Client: The target is a bacterial DUF1858 domain-containing protein: MSERITPETRVRPILERWPSTYEVFRSHGCPDMRRGLFAITARFMPLRWAARFHRVPLQKLLDELNACAEREQR

The starting binder is this nanobody: QVQLQESGGGLVQAGGSLRLSCAASGRTSGLKLMGWFRQAPGKEREFVTAIYVSIGFTNYADSVKGRFTISRDNAKNTAYLQMNSLKPEDTAVYYCAGDTGSFRPGYEQAEYWGQGTQVTVSS

This is the structural model for those sequences.
Amino acid sequence: MSERITPETRVRPILERWPSTYEVFRSHGCPDMRRGLFAITARFMPLRWAARFHRVPLQKLLDELNACAEREQR
Amino acid sequence: QVQLQESGGGLVQAGGSLRLSCAASGRTSGLKLMGWFRQAPGKEREFVTAIYVSIGFTNYADSVKGRFTISRDNAKNTAYLQMNSLKPEDTAVYYCAGDTGSFRPGYEQAEYWGQGTQVTVSS
Repeated sequence: MSERITPETRVRPILERWPSTYEVFRSHGCPDMRRGLFAITARFMPLRWAARFHRVPLQKLLDELNACAEREQR
Repeated sequence: QVQLQESGGGLVQAGGSLRLSCAASGRTSGLKLMGWFRQAPGKEREFVTAIYVSIGFTNYADSVKGRFTISRDNAKNTAYLQMNSLKPEDTAVYYCAGDTGSFRPGYEQAEYWGQGTQVTVSS
């Protein structure tokens, strides 16, 4: 596995690359980032900012997202 | 319910500046994003800028970077758009937009809209 999600990875590319990560974001109470103004701004938002905004521990979010991405690659 | 009201539009010469305001009222405690869109005659409404109200993270369309600045007065539930170095291409109706992150049907660009304010930049 050469590709990993980092604190600087932008939110929208994560959702596009690994669609099941949508459920990870929703499980933490994140808004529906596939619609509305959040869909637009997700192109710009690094994961570390998203974690701060939603008050989610960054490492927990990274671990869950990377686990999700690994499952999809199989 | 959130109500958004724009002000500050008008006529300005190229190279000039304007500052738009958007006051949010109603059930504003759930409002997470505020931003601006614009629509020129005969064109689709386009994104200009947005701010995450609680943390101040901002983003801008490429066409306005370095010229426009969004800010927010947390106490007043008001967003501002400072527009500098205005060009005739900036002529449009500017709409304030807001979003709480709640699910809504359809693929709309924002949950709440103001009525718009005209900005006209003469050459």

Consultant: Every structure and binding effect we discuss is a computational prediction, not a measurement.

Client: Numbering each chain sequentially, would the binder mutations Y52R/F57N/G101I be worth keeping?

Consultant: No, predicted binding declines sharply. In CDR2, Y52 hydrogen-bonds to target T41 and touches F38, M45 and F53, while binder F57 covers target F44, M45, P46 and W49. The mutant has no reliable placement. Polar replacements probably suit this greasy surface poorly, though bulk at binder 101 may contribute.

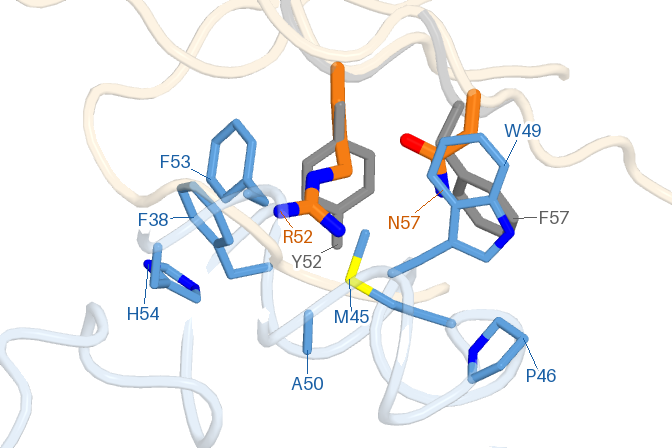
Y52R/F57N overlaid on the earlier pose near target F38, M45 and W49, with old side chains gray, new ones orange and target residues blue. These views use one predicted model apiece and draw its polar contacts as dashes; the text goes by what most predictions agree on, which may be fewer bonds.

Client: Is binding preserved, improved or reduced following L33R/R104K?

Consultant: Greatly reduced, in the prediction, with no dependable pose. Binder L33 rests against target L37, F38 and T41, whereas binder R104 only grazes target R35. Burying a charge at 33 is the likelier problem.

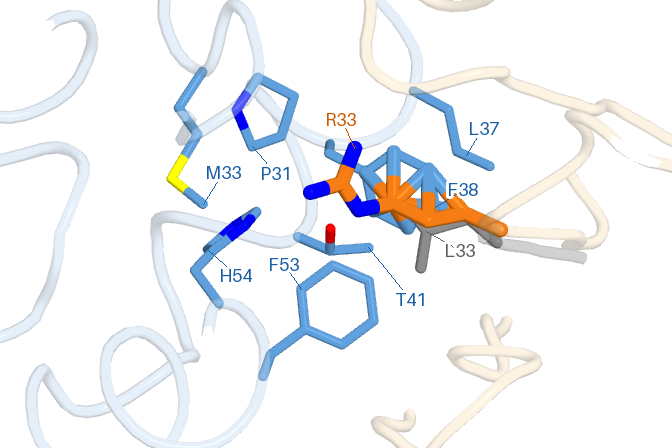
L33R near target L37, F38 and T41.

Client: Would L33F/F57Y/F103W help or hurt the interaction?

Consultant: It is predicted to hurt badly. All three side chains grow, and phenylalanine at 33 might crowd target L37 and F38, but without a credible bound structure the cause stays open.

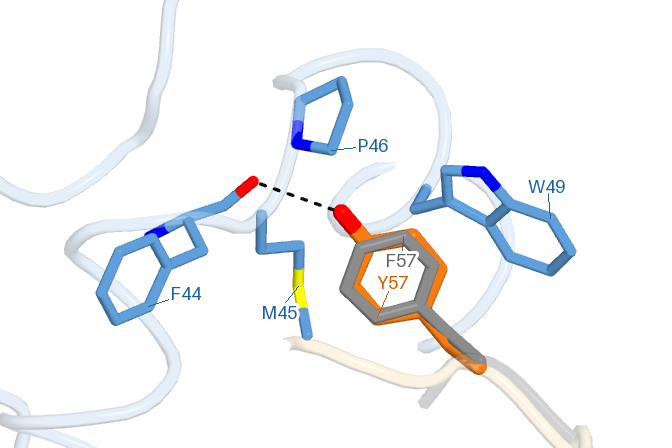
F57Y near target F44, M45, P46 and W49.

Client: Is binding lower or higher after L33K/A50S/F57G?

Consultant: Much lower, as modelled, again without a trustworthy pose. Binder L33 and A50 both touch target L37, so lysine and serine bring polarity to a hydrophobic spot, while glycine removes the ring at 57. Any of these could matter.

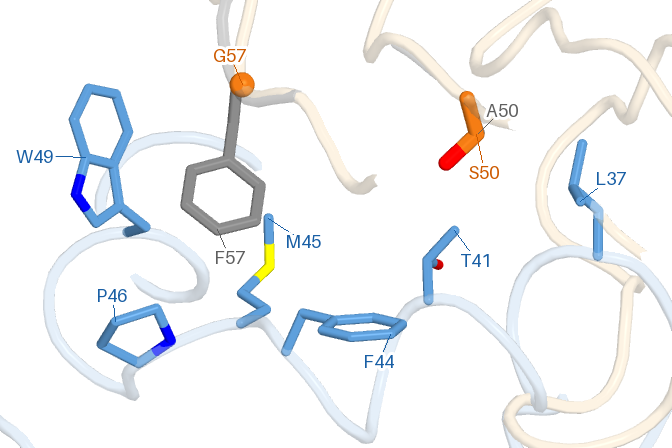
F57G/A50S overlaid on the earlier pose near target L37, F44 and W49.

Client: After S54D/D99S/Y107T, does the binder attach better?

Consultant: No, it is expected to attach less well. Binder S99 still touches target L37 and F38 but lacks aspartate's hydrogen bond to the L37 backbone, a plausible cause. Marginal contacts at binder 54 and 107 also fade, and binder F103 leaves target R35.

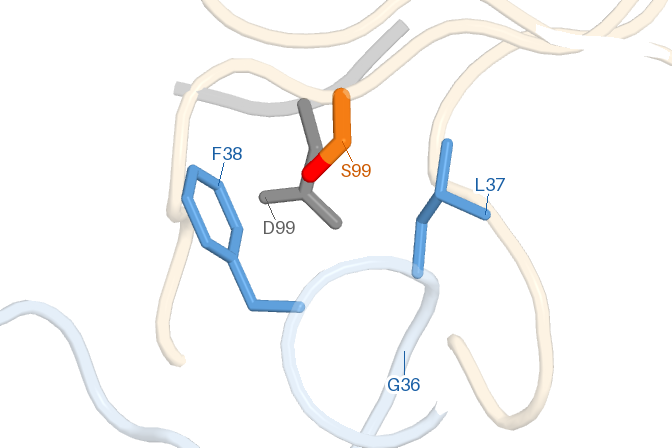
D99S near target G36, L37 and F38.

Client: If F103Y/E108D were adopted, would it be worth keeping?

Consultant: Not especially; predicted binding barely changes. Binder 103 trades contact with target R35 for packing and a backbone hydrogen bond at target D32, apparently an even exchange. Binder 108 stays peripheral.

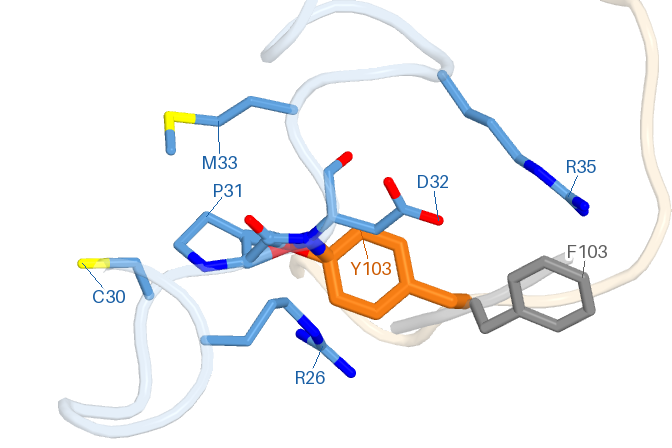
F103Y near target D32 and R35.

Client: Does L33V/F57W preserve, improve or reduce binding?

Consultant: It greatly improves predicted binding, so this mutant replaces the starting design as the template. Binder W57 keeps phenylalanine's contacts and adds target T41, which the smaller V33 gives up. Binder I55 also reaches target R52. The broader ring may cover this patch better, but neither mutation is tested alone.

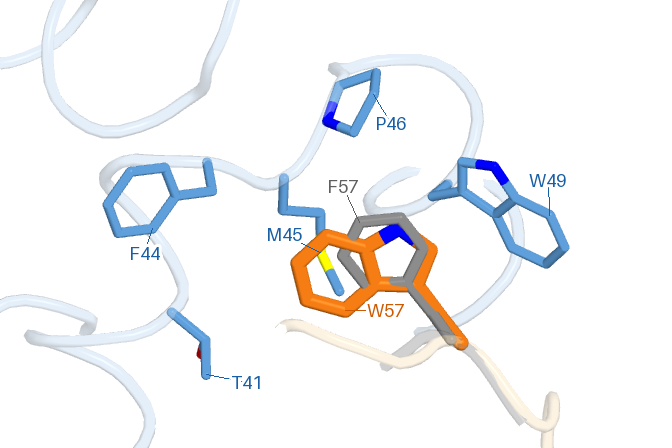
F57W near target T41, F44, M45, P46 and W49.

Client: Would A97Q/D99N/G101W help or hurt?

Consultant: Help, by prediction, and it becomes the template. Where glycine offered almost nothing, binder W101 lies against target G29, C30, P31, F38 and F53. Binder Q97 settles against target L37, and N99 retains the bond to that residue's backbone. CDR3 contacts also shift: Q109 bonds to target D32 instead of L37, and E108 loses its bond to target G36. The added aromatic packing may outweigh those losses.

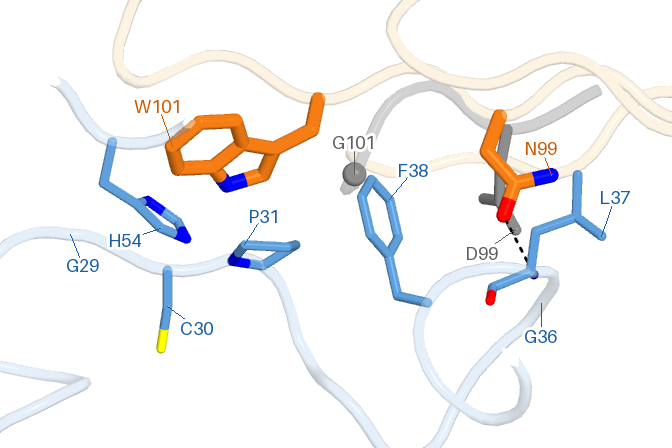
D99N/G101W near target P31, L37 and F38.

Client: Is binding lower or higher after W57F/N99D/F103Y?

Consultant: Far lower, as computed. Binder 57 loses target T41, and binder I55 and W101 lose target R52 and F53 respectively. Binder D99 keeps its hydrogen bond and Y103 gains one to the target H28 backbone, which seemingly cannot offset the thinner packing.

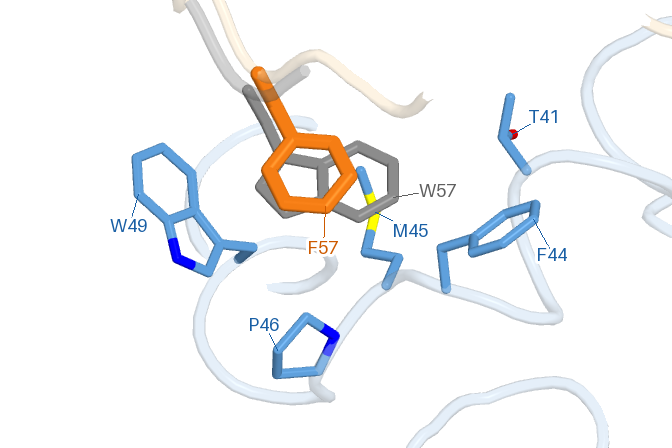
W57F near target T41, F44 and W49.

Client: Does the binder attach better after K32A/N59H/F103R?

Consultant: Yes, it is predicted to attach better, and this becomes the template. Binder R103 leaves target G29 to hydrogen-bond with the F53 backbone and lie against R55, despite their like charges. Binder A32 gives up target F53, while H59 keeps target F44. The new bond may explain the gain, though its effect isn't isolated.

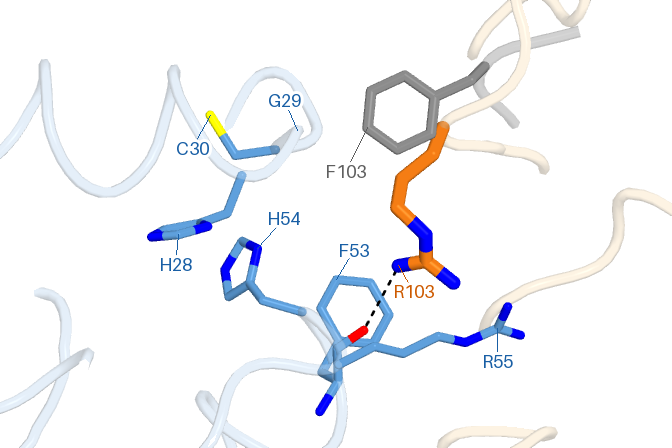
F103R near target G29, F53 and R55.

Client: Would G35L/I55F/N99S be worth adopting?

Consultant: No, modelled binding declines steeply. Serine at 99 again loses the bond to the target L37 backbone. Binder L35 reaches target L37 and I40, but binder V33 and F47 lose L37, suggesting crowding. Binder F55 keeps isoleucine's partners, while W57 loses target P46.

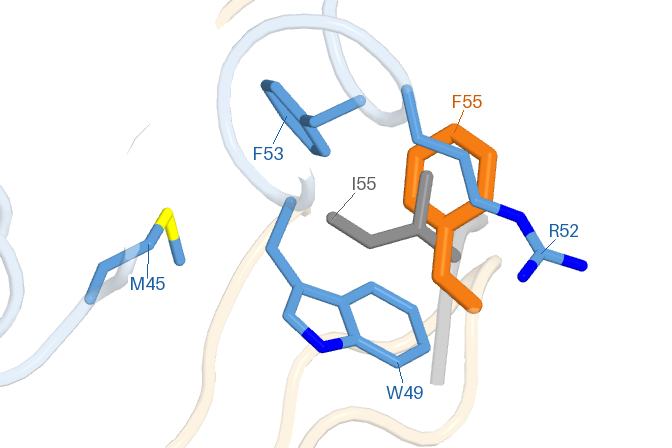
I55F near target W49, R52 and F53.

Client: Is binding preserved, improved or reduced following A50V/I55L/H59F?

Consultant: Heavily reduced, in the prediction. Binder V50 and F59 gain contacts, both reaching target T41, but W57 shifts from target T41, F44 and P46 toward R52 and F53. Binder L55 loses target W49 and R52. Bulkier neighbours may be displacing the tryptophan.

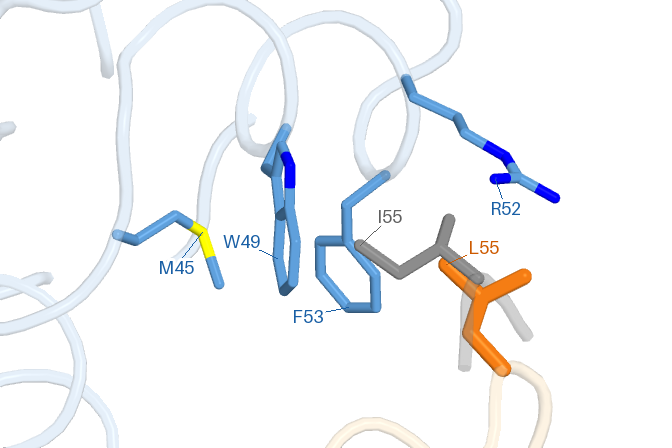
I55L near target W49, R52 and F53.

Client: Would A50S/W101F/A110S help or hurt?

Consultant: Neither, really; predicted binding is similar, so the template stays. Binder F101 keeps tryptophan's partners except target G29, suggesting a smaller aromatic ring suffices. Binder 50 and 110 only brush the target, before and after.

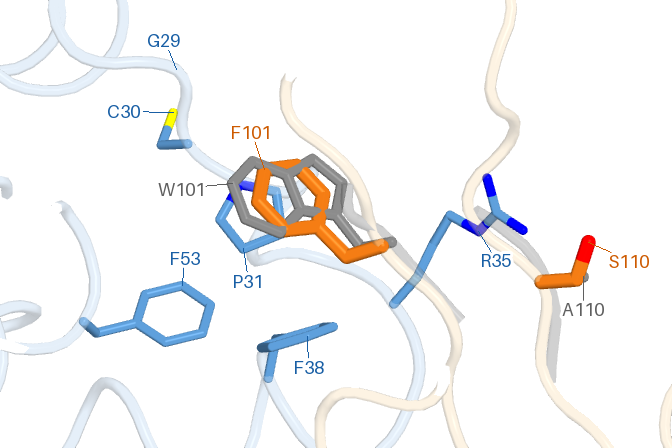
W101F/A110S near target P31, R35, F38 and F53.

Client: Is binding lower or higher after V33A/N99D/W101G?

Consultant: Lower, as modelled. Glycine removes the ring lying between target P31, F38 and F53, and binder A33 no longer reaches target F38. Binder A32 picks up target F38 and F53, and D99 keeps its hydrogen bond, so a net loss of hydrophobic packing seems likeliest.

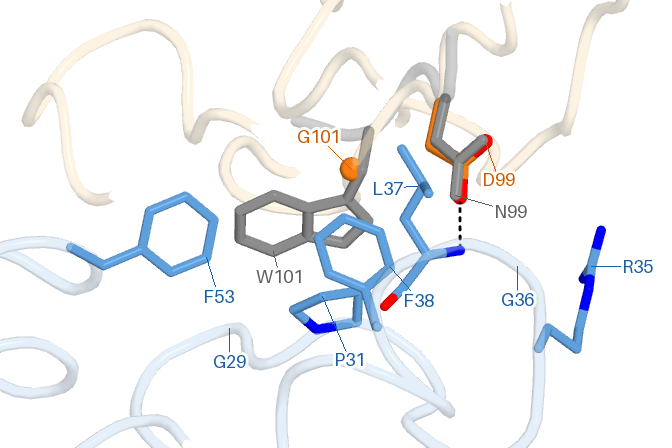
N99D/W101G near target P31, L37, F38 and F53.

Client: After H59N/W101G/Q109R, does the binder attach better?

Consultant: No, it is expected to attach far less well. Binder N59 still touches target F44, but G101 makes no lasting contact. Binder R109 keeps only target P31, losing glutamine's hydrogen bonds with target D32 and R35. Binder R103 and E111 lose contacts too, suggesting that much of CDR3 loosens.

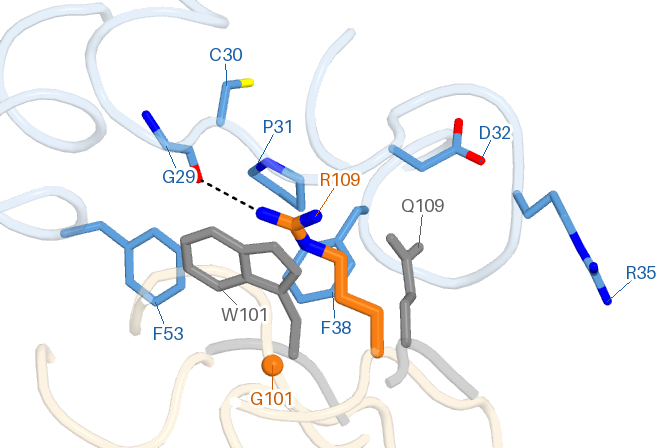
Q109R/W101G near target P31, D32, R35 and F38.

Client: If W57T/N99L were adopted, would it be worth keeping?

Consultant: No, predicted binding falls sharply, leaving no convincing pose. Threonine is probably too small to span target T41 through W49 as tryptophan does, and leucine's side chain cannot hydrogen-bond to the target L37 backbone.

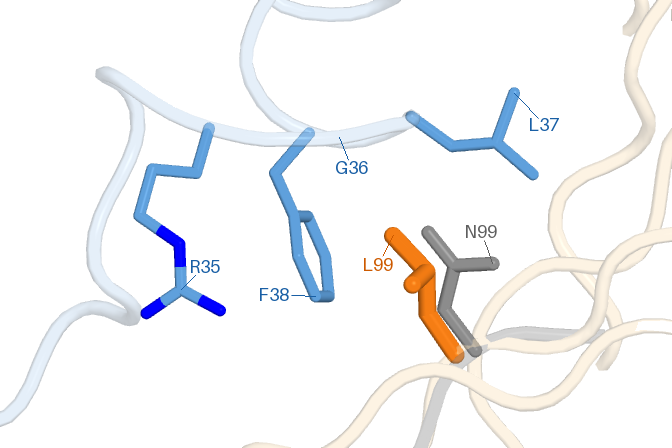
N99L near target G36, L37 and F38.

Client: Which design comes out best overall?

Consultant: The template carrying K32A/L33V/F57W/N59H/A97Q/D99N/G101W/F103R, predicted to bind far better than the start, with a confidently modelled interface: QVQLQESGGGLVQAGGSLRLSCAASGRTSGLAVMGWFRQAPGKEREFVTAIYVSIGWTHYADSVKGRFTISRDNAKNTAYLQMNSLKPEDTAVYYCQGNTWSRRPGYEQAEYWGQGTQVTVSS

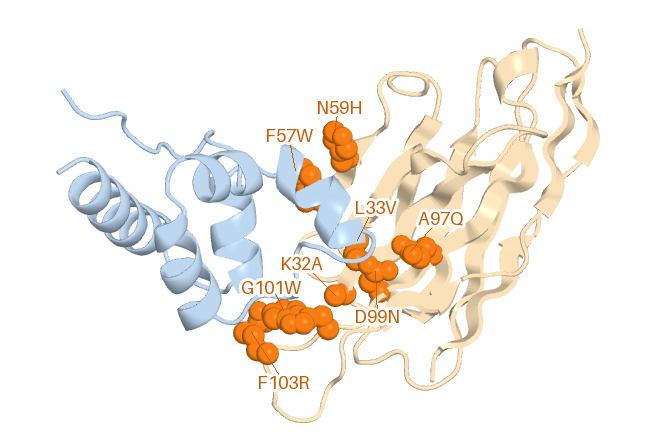
The final complex, with the target pale blue, the binder pale orange and side chains differing from the start as orange spheres.

Client: What does this target want from a binder?

Consultant: The predictions favor hydrophobic cover for target L37, F38 and I40, supplied by a modest side chain such as binder V33 and framework F37 and F47. In CDR2 they favor Y52, I55 and a broad W57 over the target surface from T41 to F53, with Y52 hydrogen-bonding to T41.

In CDR3 they favor tryptophan or phenylalanine at 101, surrounded by polar side chains that bond to the target's backbone: binder N99 to L37, R103 to F53 and Q109 to D32. Binder E111 adds a salt bridge with target R35.

They disfavor charge or extra bulk at binder 33, small residues at 57 or 101, losing the hydrogen bond at 99, and crowding at 35, 50 or 59. Because the mutations come in groups, each of these preferences remains an inference.